The starting design was a 93-residue minibinder modelled against a DUF642 domain-containing protein from a flowering plant (Magnoliopsida). It sat with its first helix across the target's strands and its fourth strand paired alongside one of them.

Target sequence: MFFAVAHSVHALRLGNEASISQYVPVKNGSLYSLTFGSSRTCAQDEVLRAPHFGDLPLQTLYSSDGGDTYAWAFRATSNVAKVIFHNIGIHEDPACGPLLDVVAIKELYPPLPTRVKR

Starting design: PPLTDAERLAQALPVLAIDDPTADEIRRRFERFSRRYGGPIRREVTEPDPEDPDGRITYYIFLWRGKDVTLRLNTRAEPHLRVGPASPETRRQ

Here is the predicted structure of the unmutated complex.
């Protein structure tokens, strides 16, 4: 399941103090993953506040070689999950700020049993 | 074709998070996952938890196809995964 914001071809850059959020329908009691890509746009410290990650210092400068991919799990406590990404910084250059892309939420199922052959 | 970073993280999360594991159980699961895909944990780093003044966060890192795969694990058994460029320290180990 993907929500409508920050999809692959056009990464979204979060300017000073900018945030983006969306309410996503989920199944109460089910376990979910949130995955997203994020990178710096400038040669400076850039910090992204991400759901349940807290404040995430971004190490990788945006490039065609890709950036960092993150994932974490959460258990839904209602039929909706609020997903918020926030640039907590105030940069002197307003064109700077974290890029955010490939945001996806997926329901997690029990893992397949691990088999040892031999 | 090789898995994308997002696909590989999606494979790891059910293994790590299902059945309300303890932090130690998550660490053991990640160690098994690492050996299945990239080899042993090459780096372990611990720091104070900025969200919990009495807590700590430990990072467990293995190398996979030139990238660091990192488990960030706090004392509340909340695993977060990252795939990104490898550091020089991880490559040397």
């Amino acid at each position: 399941m993907f929500f409508a914001v920050a999809h692959s071809v056009h990464a979204l850059r979060l300017g000073n103090e900018a945030s983006i959020s969306q309410y996503v329908p989920v199944k109460n009691g089910s376990l979910y993953s949130l995955t997203f890509g994020s990178s710096r746009t400038c040669a400076q410290d850039e910090v992204l506040r991400a759901p349940h990650f807290g404040d995430l210092p971004l190490q990788t400068l945006y490039s065609s070689d890709g950036g960092d991919t993150y994932a974490w799990a959460f258990r839904a406590t209602s039929n909706v999950a609020k997903v918020i990404f926030h640039n907590i910084g105030i940069h002197e250059d307003p064109a700077c700020g974290p890029l955010l892309d490939v945001v996806a939420i997926k329901e997690l199922y029990p893992p397949l049993p691990t088999r040892v052959k031999r | 074709p090789p898995l994308t970073d997002a696909e590989r993280l999606a494979q790891a999360l059910p293994v790590l998070a299902i059945d309300d594991p303890t932090a130690d159980e998550i660490r053991r699961r990640f160690e098994r996952f690492s050996r299945r895909y990239g080899g042993p944990i090459r780096r372990e780093v611990t720091e104070p938890d900025p969200e919990d003044p009495d807590g700590r966060i430990t990072y467990y890192i293995f190398l996979w196809r030139g990238k660091d795969v990192t488990l960030r694990l706090n004392t509340r058994a909340e695993p977060h995964l990252r795939v990104g460029p490898a550091s020089p320290e991880t490559r040397r180990q």

On the binder's helix, D5, L9 and L13 lay over the target strand running through T69 to W72, while the binder's P14 and I18 met the target loop around P111. The binder's L81 and V83 made the strand pairing, flanked by contacts from its H80, R82 and P85.

All structures and effects on binding here are a prediction model's guesses, presumably reasonable but never measured. Each new design was made from, and compared with, the best one so far, called the working design.

## Design 1: A17W/V83H

In the binder, A17 grazed target L31 and A73, and V83 was hydrogen-bonded backbone to backbone with target T69. With tryptophan and histidine in their places, predicted binding was far weaker, and no reliable pose emerged. Tryptophan may have crowded the helix end, or histidine may have supported the strand less well than valine.

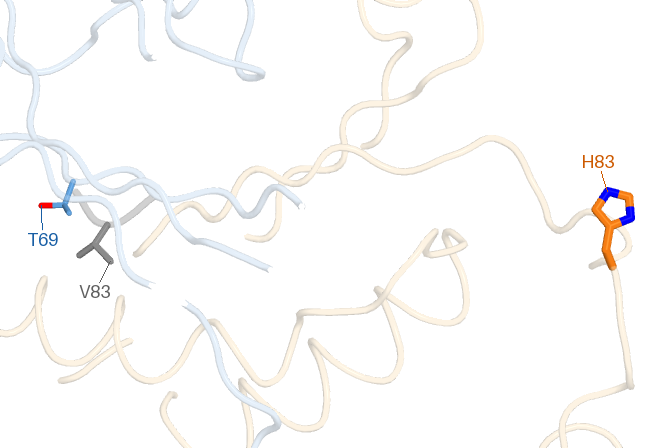
V83H laid onto the earlier pose near target T69, with the old side chain gray, the new one orange and target residues blue. These views use one predicted model apiece and draw its polar contacts as dashes; the description keeps to bonds found in a majority of the models.

## Design 2: L9E/E51S

The helix residue L9 rested on target T69, Y70 and A71, while the binder's loop residue E51 only brushed target G54 and D55. This pair was predicted to be strongly deleterious, leaving the binder's placement uncertain. Burying a charge where leucine had packed is a plausible cause, though the serine's effect was not separated out.

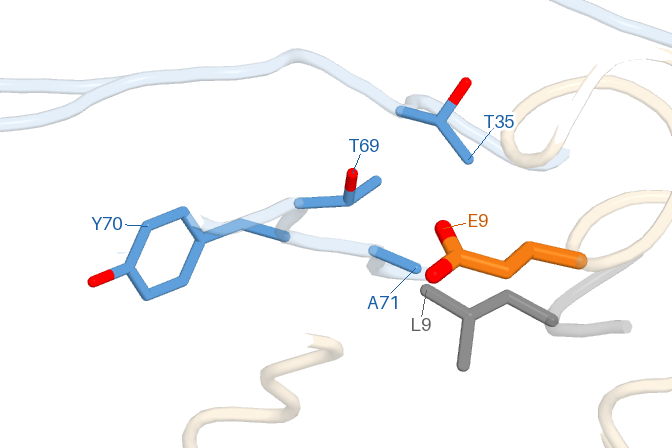
L9E with target T35, T69, Y70 and A71.

## Design 3: V15W/A17F

Two binder helix positions became aromatic: V15, which scarcely reached target P111, and A17, at the edge of target L31 and A73. The modelled interaction got weaker. F17 settled against target W72 and A73, W15 found no lasting partner, and the binder shifted. The added bulk may have pushed the helix out of a better position.

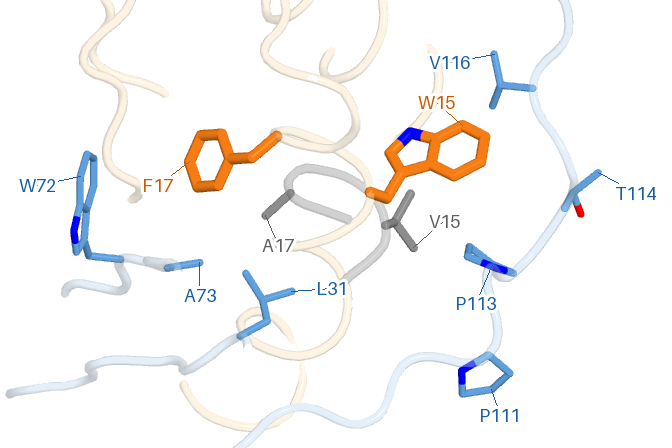
V15W and A17F among target residues including L31, W72, A73 and P111.

## Design 4: L13A/L81R

The binder's L13 nestled among target S33, A71, W72 and L108, and its L81 paired with the backbone of target A71. Predicted binding fell sharply with alanine and arginine there, and no dependable pose remained. Alanine could have left a hollow under the helix, while arginine brought charge to a nonpolar spot.

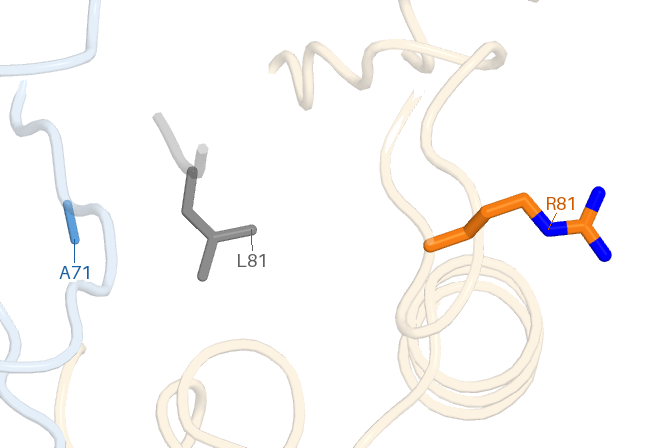
L81R overlaid on the earlier pose beside target A71.

## Design 5: I18V/L81S

These substitutions shortened the binder's I18, which leaned on target P110 and P111, and L81, the backbone partner of target A71. The modelled interaction became much weaker, with no clear docking position. Serine can make the same backbone hydrogen bonds as leucine, so any harm at position 81 probably came through side-chain packing or strand stability. Valine may also have covered the prolines less well.

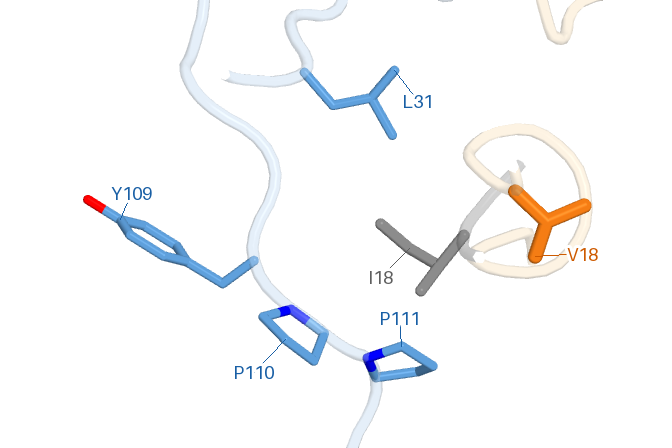
I18V placed on the earlier pose, with target L31, Y109, P110 and P111.

## Design 6: A6M/L9E

On the binder's helix, A6 lightly touched target T69, and L9 covered target T69 to A71. Methionine and glutamate together were predicted to be highly deleterious, and the binder could not be placed reliably. Glutamate at position 9 had now fared badly with different companions, strengthening the inference that this spot needs a hydrophobic residue.

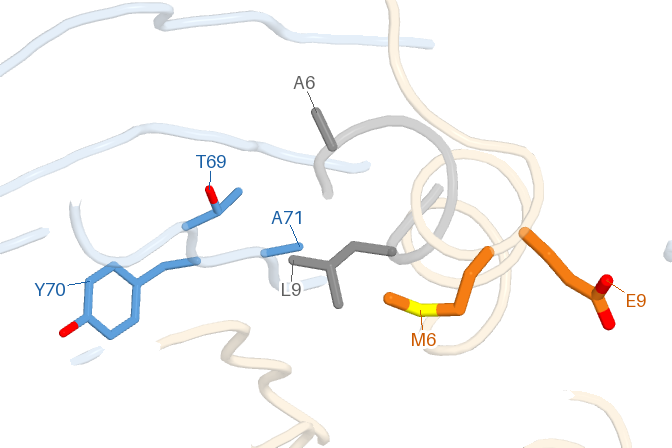
A6M and L9E superimposed on the earlier pose near target T69, Y70 and A71.

## Design 7: E51Y/R82M

The binder's E51 skimmed target G54 and D55, whereas its R82 lay against target Y70 and formed a salt bridge with target D68. Predicted binding was far weaker after the exchange, and the pose was unresolved. Methionine keeps much of arginine's length but none of its charge, making loss of the salt bridge a likely explanation, although the tyrosine may have contributed.

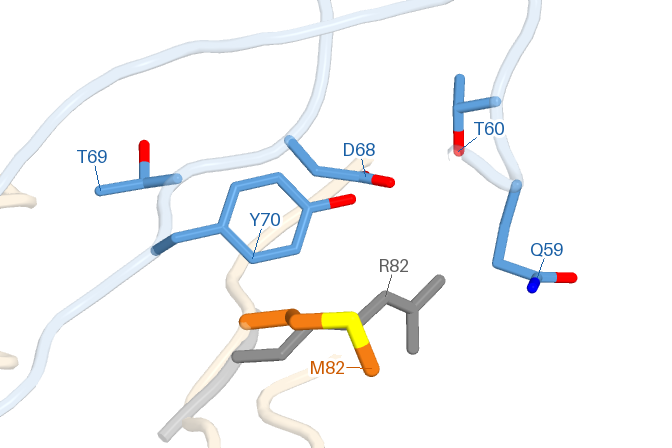
R82M with target Q59, T60, D68, T69 and Y70.

## Design 8: D20Q/L81R

Here glutamine replaced the binder's D20, in marginal contact with target R75, and arginine replaced L81, opposite target A71. The modelled interaction weakened greatly, giving no trustworthy pose. Every design that put a polar or charged residue at position 81 had suffered, suggesting that the leucine side chain mattered along with its backbone.

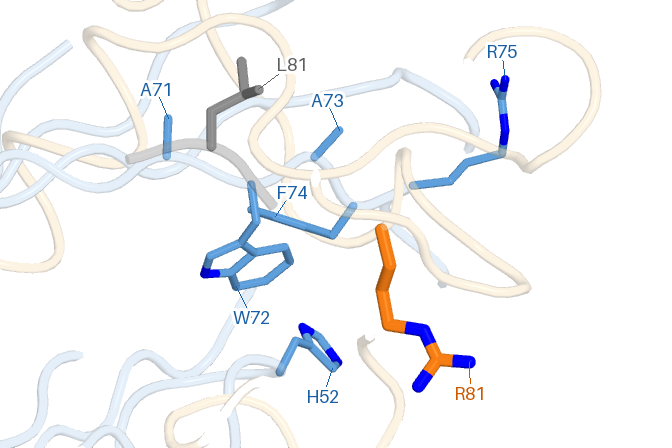
L81R set on the earlier pose, with target H52 and A71 through R75.

## Design 9: L13I/D20Y

The binder's L13, seated on target S33, A71, W72 and L108, became isoleucine, and D20, just within reach of target R75, became tyrosine. The combination was predicted to be deleterious. I13 kept only target W72, Y20 made no stable contact, and in the shifted pose the binder's L9 lost target T69 and A71. Isoleucine branches closer to the backbone than leucine, so shape may matter here as well as hydrophobicity.

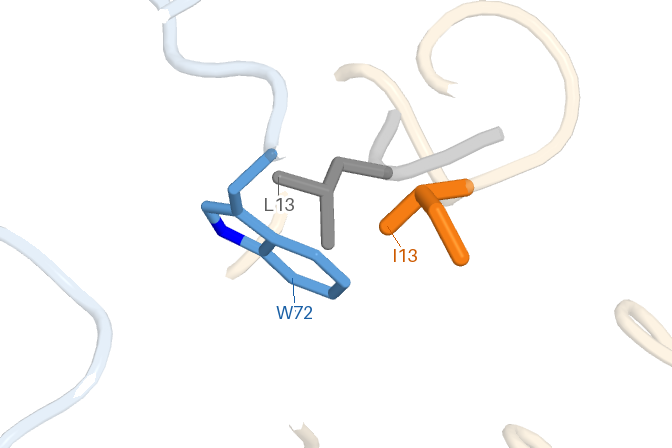
L13I near target W72, with the old binder laid onto the new pose.

## Design 10: E51D/H80M

The binder's E51 sat at the fringe of target G54 and D55. Its H80 hydrogen-bonded to the backbone of target H52 and pressed against target F53 and W72. Changing both was predicted to be neutral, so the starting design remained the working design. D51 had no consistent contact, and M80 lay against target F53 and Y70. Methionine suits aromatic surfaces, which may have offset the missing hydrogen bond.

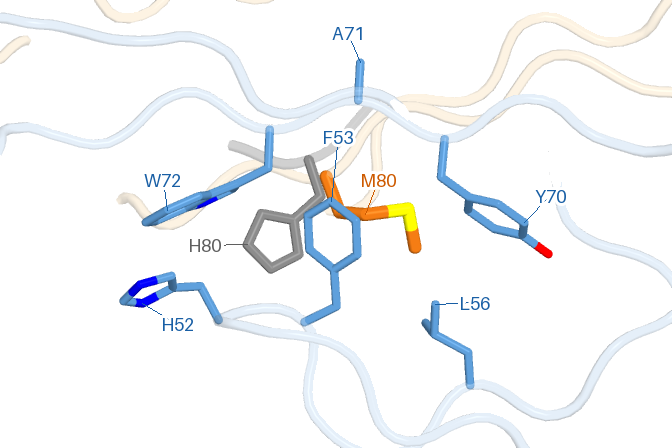
H80M among target residues including H52, F53, Y70 and W72.

## Design 11: P79F/G84S

In the binder's fourth strand, P79 made glancing contact with target A71 to A73, and G84 with target G67 and D68. Predicted binding was about the same, and the substitutions were not kept. F79 merely brushed target W72, as S84 did target D68. The binder's H80 lost its hydrogen bond to target H52, another sign that this bond was dispensable.

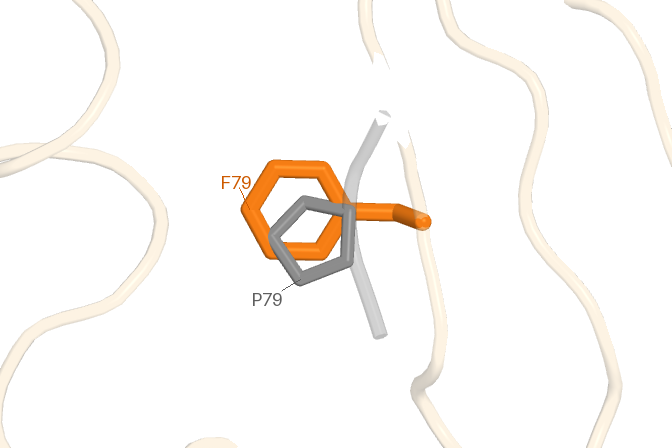
P79F, with no target residue close enough to be drawn.

## Design 12: L13F/R82E

Phenylalanine replaced the binder's L13, which lay on target S33, A71, W72 and L108, and glutamate replaced R82, the salt-bridge partner of target D68. The result was a far weaker modelled interaction with no settled pose. Glutamate would be expected to repel that aspartate, and the ring may have been too large for leucine's seat.

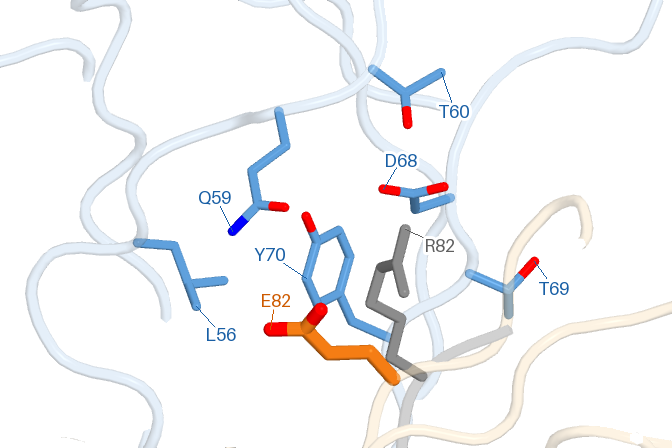
R82E with target L56, Q59, T60, D68, T69 and Y70.

## Design 13: A10E/P79F

The binder's A10 had no regular contact with the target, and its P79 only grazed target A71 to A73. This pair was predicted to be beneficial, and it became the working design.

E10 reached target K106, packing against it and forming a salt bridge, while F79 hardly touched target W72. Elsewhere, the binder's L13 gained target A73 and its H80 lost the hydrogen bond to target H52. Because P79F had been neutral alongside G84S, the new charge pair is the likelier source of the gain, though A10E was never tried alone.

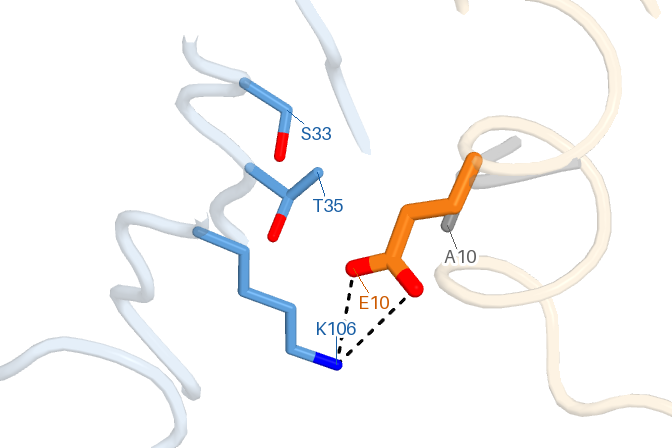
A10E with target S33, T35 and K106.

## Design 14: L13R/P85R

In the new working design, L13 rested on target S33, A71, W72 and A73, and P85 on target T60. Arginine at both positions made predicted binding much weaker, and no convincing pose was found. A long, charged side chain probably fits poorly on the largely nonpolar patch under position 13, although losing the proline's rigidity could also have hurt.

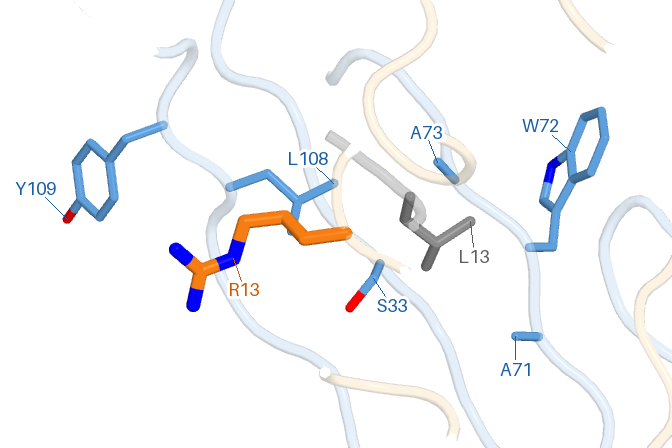
L13R with target S33, A71, W72, A73, L108 and Y109.

## Design 15: E10D/P14A

The binder's E10, salt-bridged to target K106, was shortened to aspartate, and its P14, lying against target L108, became alanine. The modelled interaction got stronger, and both substitutions were carried forward.

D10 kept the salt bridge and added a hydrogen bond to target S33, while A14 only skimmed target L108, Y109 and P111. The binder's A6 now met target T35, and its A17 met target L31. The shorter acid may fit this polar spot better, and removing a proline may have let the helix lie more evenly. Their contributions could not be separated.

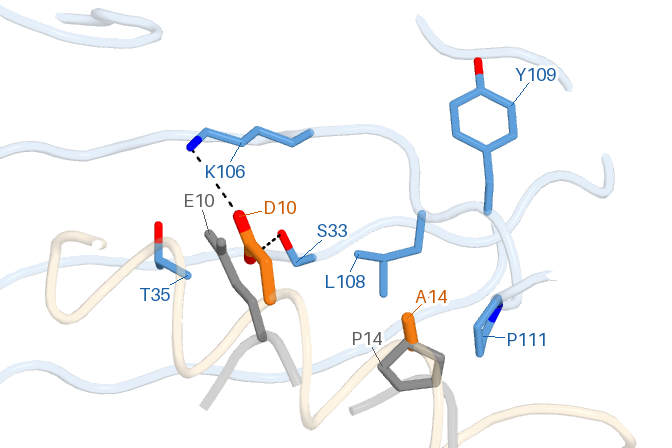
E10D and P14A with target S33, T35, K106, L108, Y109 and P111.

## Design 16: E78K/V83I

In the binder's fourth strand, E78 had no persistent target contact, and V83 paired with the backbone of target T69. The substitutions were predicted to be neutral, leaving the working design unchanged. K78 lay against target H52 and hydrogen-bonded to its backbone, and I83 preserved the pairing, as might be expected of another beta-branched residue. The binder's L9 picked up target Y70 while its D5 lost target T69. The contacts do not explain why the additions brought no gain.

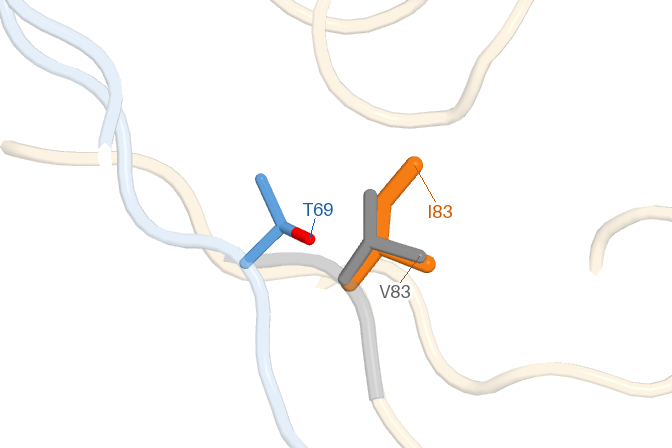
V83I beside target T69.

## What the predictions favor

The best design overall was design 15, which carried A10D/P14A/P79F relative to the start. Its predicted binding was far stronger than the starting design's, and its interface was modelled with confidence.

Final design: PPLTDAERLDQALAVLAIDDPTADEIRRRFERFSRRYGGPIRREVTEPDPEDPDGRITYYIFLWRGKDVTLRLNTRAEFHLRVGPASPETRRQ

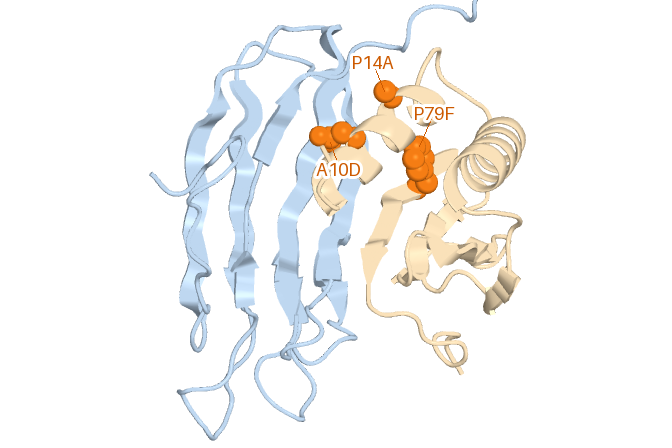
The whole final complex, with the target pale blue, the binder pale orange and side chains that differ from the start as orange spheres.

The predictions favor a binder that pairs a strand with target T69 and A71 and covers the neighboring surface with a helix. Since substitutions came in pairs, the preferences of single positions are inferences. On the binder's helix, they point to leucines at 9 and 13 and an acid at 10 facing target K106, with the best result from aspartate at 10 together with alanine at 14. A small residue at 17 and isoleucine at 18, beside target P110, complete that face.

On the binder's strand, the predictions favor leucine at 81, arginine at 82 to pair with target D68, and valine or isoleucine at 83. Position 80 accepted histidine or methionine against the target's aromatic residues, and 78, 79 and 84 also tolerated change. The predictions argue against charge at binder position 9, a different size or shape at 13, bulky aromatics at 17, polar or charged side chains at 81, and giving up the positive charge at 82.